The binder covers a largely nonpolar patch of β-strands, along with the loops at its edges, on an outer membrane protein beta-barrel domain-containing protein from Gammaproteobacteria. It lays two helices across this surface.

Target sequence: MKKHFLALTLLAPITASATGLHISPEFKIGPYFGSGISGGGLQLGATDVLGLDALYLSYSHTSAELLWDKDRLKTYRVGGQYHFIDQPIKFGLQLEAGVVEYEGYREPIFSGDTRYAEGTGASFSAAWVVFPTDNIGFRLGGDFNYIDKKKTLLENNWSATLSTGIIFHF

Starting binder: MEEIIKAFIDEIIELIKKAFEVIERAQNGEDQDKTMKEFMGVIFDIPAAGWKFMKDMKEAYKKENQ

A model of the two together, with the target as the first chain:
């Protein structure tokens, strides 16, 4: 916790001295069985860094809760944004890779016993972005998570969500 | 270039519709492995559509400026 906060703090001065900030709140939704149903995320980083239009850290939290069944996924990814077209509208792609943390809870009705699982895995994202202005853009794409299902209460190693967001560049 | 933009928008709308259809089928209890595979395919098609759009727009721009 503390060293991740320090790393984020040190990143802020670099972004202020380079070009600008990349901030993107996100909304995510996916199939109920085998993935988080809905949730949100946040991208935070810098623009015009290392030959990319943005370089950022991405966090998301998605969950599926039905009665007493719960599945939660937290993702921590590093991502980059690159614009291939500047006219007539700025258009580009985002690619992300990182890790996912799963936590699951089940309370079987018949026995009343609870089951709990936690696991980690790999997480990826790909999305296109469009900027109608220089400072505000829109993101649409998907997140993909792989966790060995033996470590989860899910029936599939893979889970996915549709991901959308608004991007602010300062 | 207008035709390429319209085709891209139409494709994205269709992909979004399909994504929600697959979510609904999963919620209604259709085969979980089948619906997850189908959903992942639709979601992969979204960035792929953007890549195709980028290529088509670049080619159209290049031809108009020859």
């Amino acid at each position: 916790m503390k060293k991740h906060f320090l790393a984020l703090t040190l990143l802020a001065p670099i972004t202020a001295s380079a070009t600008g900030l990349h901030i993107s709140p996100e909304f995510k939704i996916g199939p109920y069985f085998g993935s988080g149903i809905s949730g949100g995320g946040l991208q935070l980083g810098a623009t015009d860094v290392l030959g990319l239009d943005a370089l950022y850290l991405s966090y998301s939290h998605t969950s599926a809760e039905l009665l007493w069944d719960k599945d939660r996924l937290k993702t921590y990814r590093v991502g980059g944004q690159y614009h291939f077209i500047d006219q007539p509208i700025k258009f580009g792609l985002q690619l992300e890779a990182g890790v996912v943390e799963y936590e699951g809870y089940r309370e079987p009705i018949f026995s009343g016993d609870t089951r709990y699982a936690e696991g980690t895995g790999a997480s990826f994202s790909a999305a296109w972005v469009v900027f109608p202005t220089d400072n505000i853009g829109f993101r649409l794409g998907g997140d993909f998570n792989y966790i060995d299902k033996k470590k989860t209460l899910l029936e599939n190693n893979w889970s996915a969500t549709l991901s959308t967001g608004i991007i602010f560049h300062f | 270039m207008e035709e390429i933009i319209k085709a891209f928008i139409d494709e994205i709308i269709e992909l979004i519709k399909k994504a929600f259809e697959v979510i609904e089928r999963a919620q209604n209890g259709e085969d979980q492995d089948k619906t997850m595979k189908e959903f992942m395919g639709v979601i992969f098609d979204i960035p792929a559509a953007g890549w195709k759009f980028m290529k088509d727009m670049k080619e159209a721009y290049k031809k108009e400026n020859q």

All structures here are computed, and every verdict on binding is a prediction drawn from a modeled interface, with nothing measured. Mutations are always in the binder. Each mutant is built from and compared with the parent, the best design so far.

The mutant carrying I43R and M57L is disfavored by the calculation and cannot be placed reliably on the target. In the parent, I43 lies over target G142, F144 and L162, while M57 meets target I85. Glycine leaves a hollow on a strand that a neighbor's side chain can fill, and arginine probably suits this nonpolar one poorly, although M57L may contribute.

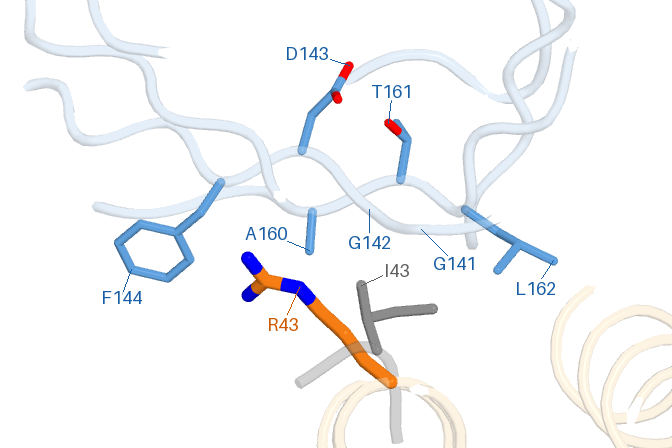
I43R near target G142, F144 and L162, with the old side chain in gray, the new one in orange and target residues in blue. Only one of the repeated predictions is pictured each time, with dashes for its possible hydrogen bonds; the text follows the consensus of the predictions, so the two can differ.

Pairing I23K with M57F is also disfavored, again without a dependable binding position. The parent's I23 covers target I29, G30 and P31, whose side chains offer nothing to balance a lysine's charge. Burying that charge is a plausible cost, but it cannot be separated from the bulkier ring replacing M57 beside target I85.

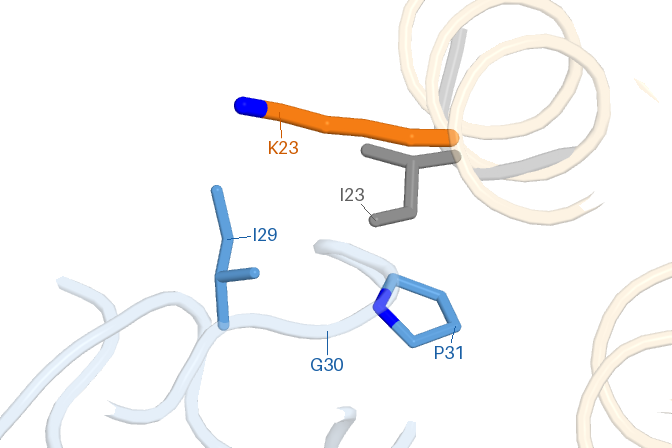
I23K by target I29, G30 and P31, with the mutant laid onto the parent's pose.

With I16A and Y61W, the calculation disfavors the mutant and leaves its placement uncertain. I16 rests against target L140 in the parent, whereas Y61 has no lasting contact. Alanine may remove nonpolar bulk needed against the target or between the binder's helices.

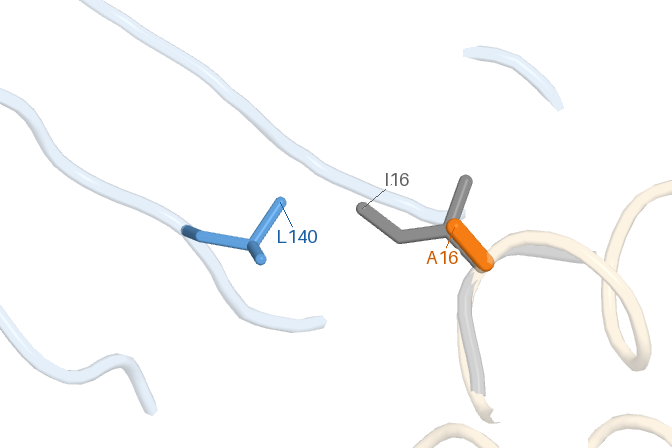
I16A beside target L140, with the mutant laid onto the parent's pose.

The combination M1E, N28Q and M54A is strongly favored and becomes the parent. Position 1 has no steady contact before or after, and Q28 just reaches target F33, which N28 does not. M54 presses against target F84 and I85, while A54 only grazes those residues and F91. A smaller side chain might let the helix settle better, but these contacts do not explain so large a gain.

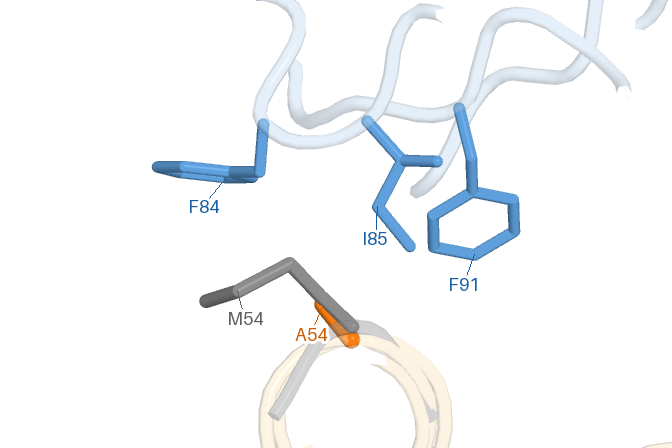
M54A near target F84, I85 and F91.

Adding P47L and K58S is favored too, and both mutations are carried forward. P47 touches target A126 and A127; L47 keeps A126 and hydrogen-bonds through its backbone to target W128. S58 gives up the lysine's contact and hydrogen bond with target F84 and only brushes I85. Target W128 now meets binder W51 in place of F8 and I12, while binder I12 reaches target L140 and M57 reaches target P88. Proline disrupts helical hydrogen bonding, so leucine may give a more regular helix, though the credit belongs to the pair.

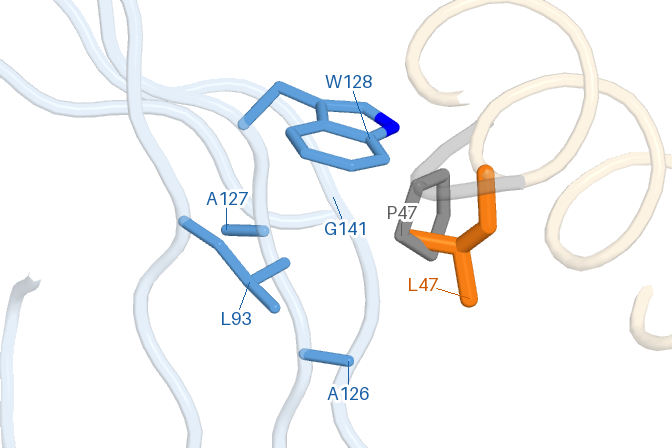
P47L among target L93, A126, A127, W128 and G141.

A26I together with F53V is strongly disfavored. A26 fits against target P31 and Y32, but I26 keeps only P31. Next door, binder Q27 loses the hydrogen bonds it makes in this parent to the backbone of target G34 and S35, suggesting that the larger, branched side chain crowds the loop. V53 still reaches target F91, though with less surface to offer than phenylalanine.

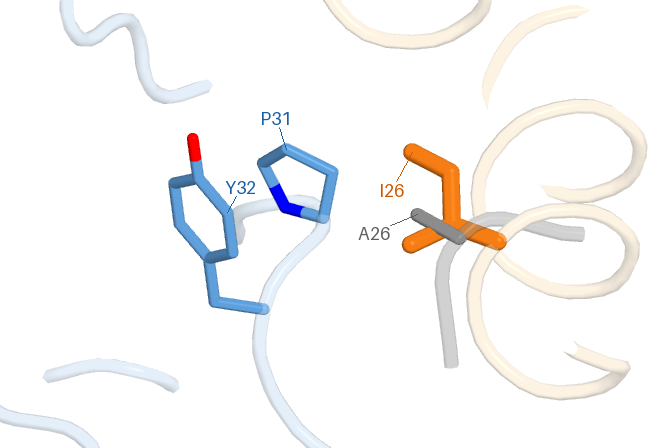
A26I beside target P31 and Y32.

For M40K and I43V, the calculation again strongly disfavors the mutant. M40 spans target F144, W158 and A160, whereas K40 retains only A160. V43, one carbon shorter than isoleucine, holds target F144 but loses G142. Both mutations thin the nonpolar cover over the strands, the likely cause of the drop.

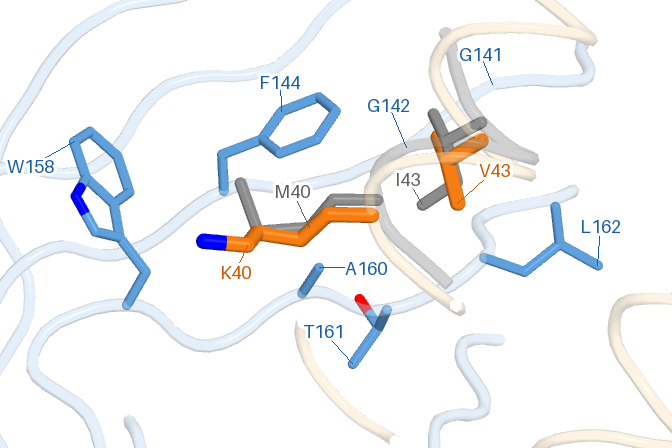
M40K and I43V near target G142, F144, W158 and A160.

F8Y, F39M and I46P yield a strongly disfavored mutant with no trustworthy placement. In the parent, F8 meets target F91, I46 meets target L140, and F39 bridges target G30 and P31 to A160, T161 and L162. Flexible methionine may replace that broad ring poorly, and proline may kink the second helix. Tyrosine also adds a hydroxyl to a nonpolar contact, so there are several suspects.

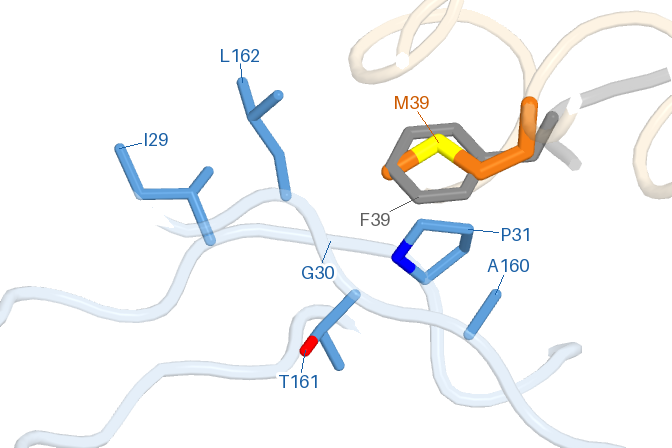
F39M near target G30, P31, A160, T161 and L162.

The calculation's verdict on I16R with Q27L is that the pair is disfavored. R16 loses the isoleucine's faint touch on target L140. Q27 nestles against target G34, S35 and G36 and hydrogen-bonds to the backbone of Y32, G34 and S35, but L27 keeps only a contact with S35. Binder A26 picks up a backbone bond to target G34, yet leucine has no side-chain amide to offer the loop, which may explain part of the loss.

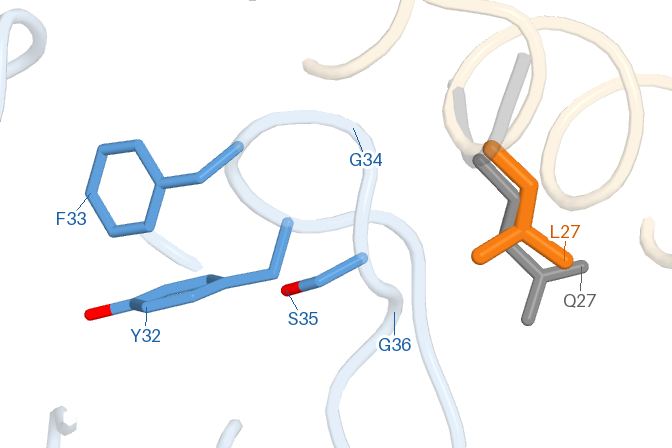
Q27L against the target loop from Y32 to G36.

E1M, M36Q and W51F leave the prediction essentially unchanged, and the parent stays. Either residue at position 1 touches target P88. M36 rests on target P31, S159 and A160; Q36 keeps S159 and hydrogen-bonds to the backbone of the other two. F51 moves from target W128 to F84 and L93, binder F8 and I12 return to W128, and the hydrogen bonds from binder D33 and L47 disappear. Gains and losses may cancel, and a polar side chain seems tolerable where it finds backbone partners.

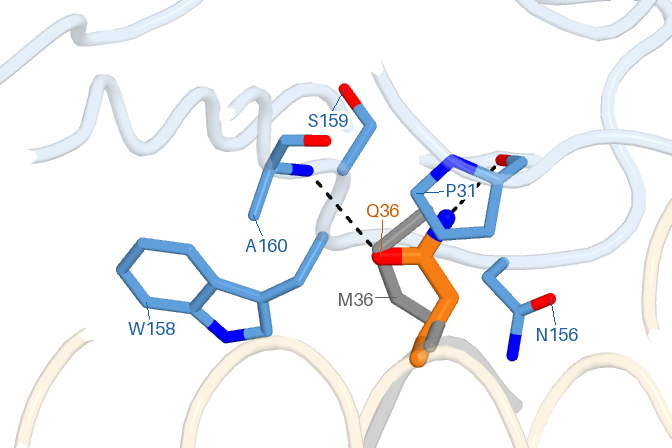
M36Q near target P31, S159 and A160.

Combining I23T, G50F and W51V is strongly disfavored. T23 keeps target P31 and reaches F33 but leaves I29 and G30, and binder Q27 loses hydrogen bonds to the loop. F50 lies against target W128 and L140, where glycine only skims F91 and W128, and the smaller V51 stays on W128. Binder D31 also comes close to target E155, a like charge. The new ring's contacts apparently fail to offset these changes.

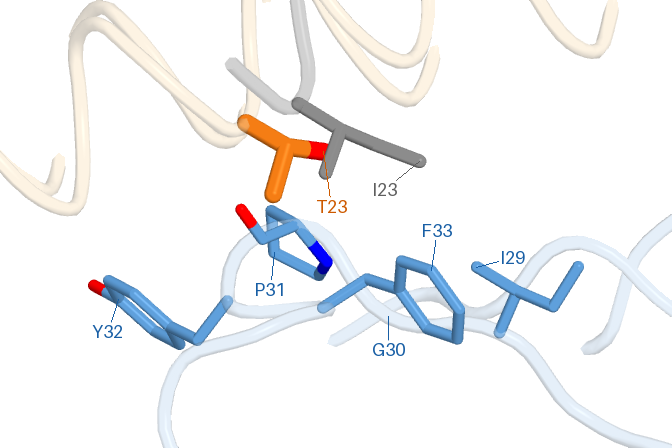
I23T near target I29, G30, P31 and F33.

The mutant with Q27E, T35A and M57I is disfavored. E27 still lies along target G34, S35 and G36 but makes none of the glutamine's hydrogen bonds. Glutamate has nearly the same shape, yet its charged side chain cannot donate a hydrogen bond. Since A35 still grazes target P31 and I57 still meets target P88, position 27 is the likeliest cause.

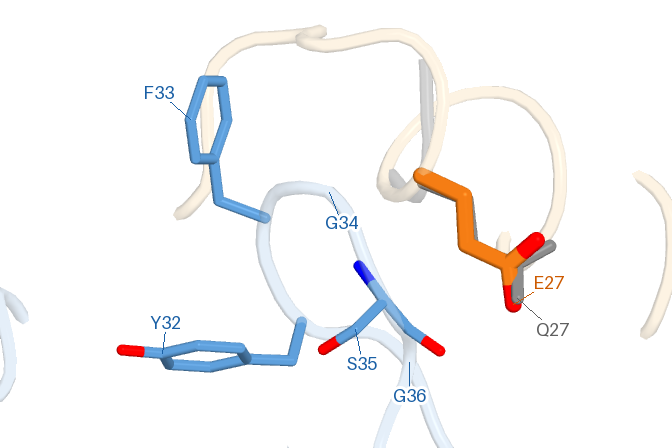
Q27E along target G34, S35 and G36.

Q28N, L47P and S58K, which restore starting residues, are disfavored by the calculation. N28 no longer brushes target F33, and K58 returns to target F84. P47 regains target A127 but loses the hydrogen bond to W128, which again meets binder F8 and I12 in place of W51. This largely undoes the earlier rearrangement and supports keeping the mutations as a group.

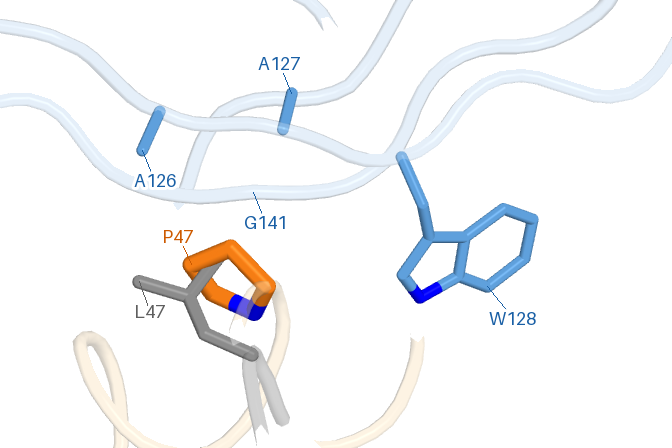
L47P near target A126, A127 and W128.

When F20V, I23L and F44R come together, the mutant is strongly disfavored. V20 loses the ring's contact with target I29, and R44 loses the ring's contact with target F144. L23 preserves the isoleucine's contacts, although binder A26 and Q27 loosen their hold on the loop. Removing two aromatic side chains from nonpolar partners is the simplest explanation.

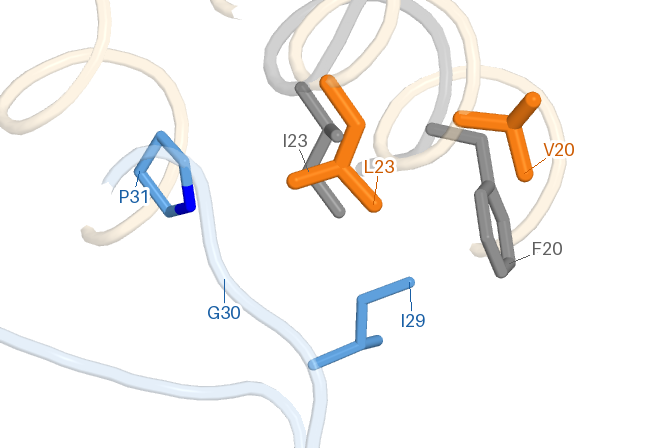
F20V and I23L near target I29, G30 and P31.

D33S with F53L is disfavored, although the contacts change little. S33 keeps the hydrogen bond to target N156, and L53 stays against target F91. Binder A54 loses F91, while binder I5 gains target P88. Leucine may match an aromatic partner less well than phenylalanine does, but the contacts leave the cause open.

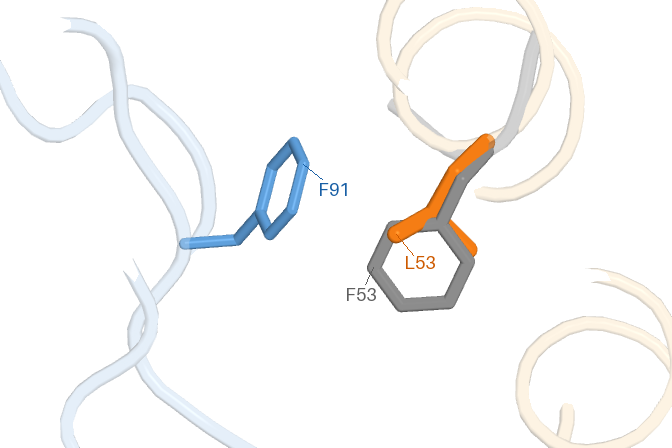
F53L beside target F91.

F8N, F39I and F53R make a mutant that the calculation disfavors. Neither N8 nor R53 holds target F91, and I39 retains only target P31 from the phenylalanine's wide footprint. New contacts elsewhere, including a hydrogen bond from binder Y61 to target Q87, seem too little to replace the lost rings.

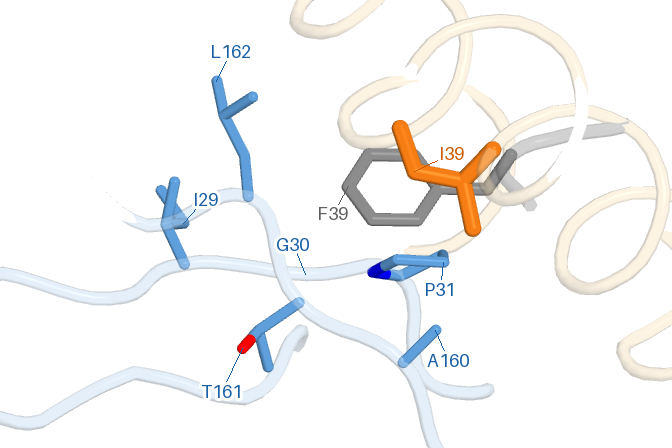
F39I near target G30, P31, A160, T161 and L162.

The set I23L, L47E and F53R is likewise disfavored. L23 loses target I29, and R53 again leaves target F91. E47 keeps target A126, reaches G141 and trades the W128 hydrogen bond for one to the backbone of G142. That bond may not repay the cost of stripping water from a charged group, though the other mutations could account for the result.

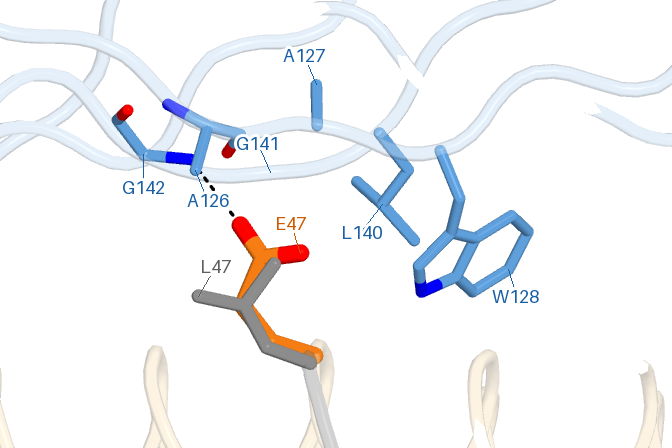
L47E near target A126, W128, G141 and G142.

With A26V, G29R and L47F, the outcome is a disfavored mutant. F47 keeps the leucine's interactions and spreads over target W128, G141 and F144, while R29 grazes target L66 and L67 where glycine grazes F33. V26, like isoleucine before it, loses target Y32, and binder Q27 again loses its backbone bond to target G34. Binder D31 also nears target E155. Crowding at the loop may therefore mask any benefit from the larger ring.

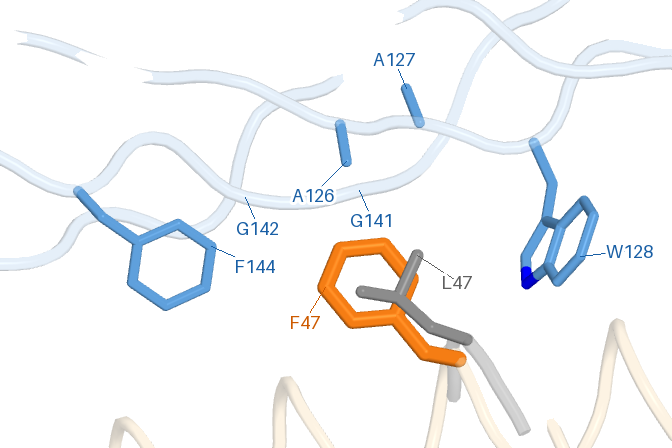
L47F among target A126, W128, G141 and F144.

The best design overall carries M1E, N28Q, P47L, M54A and K58S. It is strongly favored over the start, and its interface is predicted with confidence.

Final binder: EEEIIKAFIDEIIELIKKAFEVIERAQQGEDQDKTMKEFMGVIFDILAAGWKFAKDMSEAYKKENQ

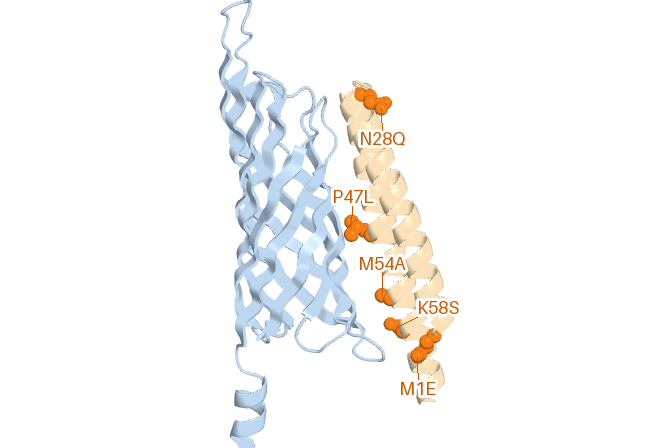
The final complex, with the target in pale blue, the binder in pale orange and side chains that differ from the start as orange spheres.

The predictions favor a binder that covers this target's strands with substantial nonpolar side chains. At the center, binder F39 spans the area from target G30 to L162, while M40, I43 and F44 surround target F144. Binder F20 and I23 cover target I29, I12 and I46 meet target L140, and L47 and W51 engage target W128. Phenylalanines at binder positions 8 and 53 flank target F91, with a small alanine at 54.

At the loops, the predictions favor close fit and hydrogen bonding: a small residue at binder position 26, a neutral glutamine at 27 against the target backbone, and aspartate at 33 facing target N156. They argue against putting charges on the nonpolar strands, shrinking the aromatic side chains at 20, 39 and 53, adding bulk at 26 or placing proline within the second helix. Because every mutant changes several residues, these preferences remain inferences from combinations.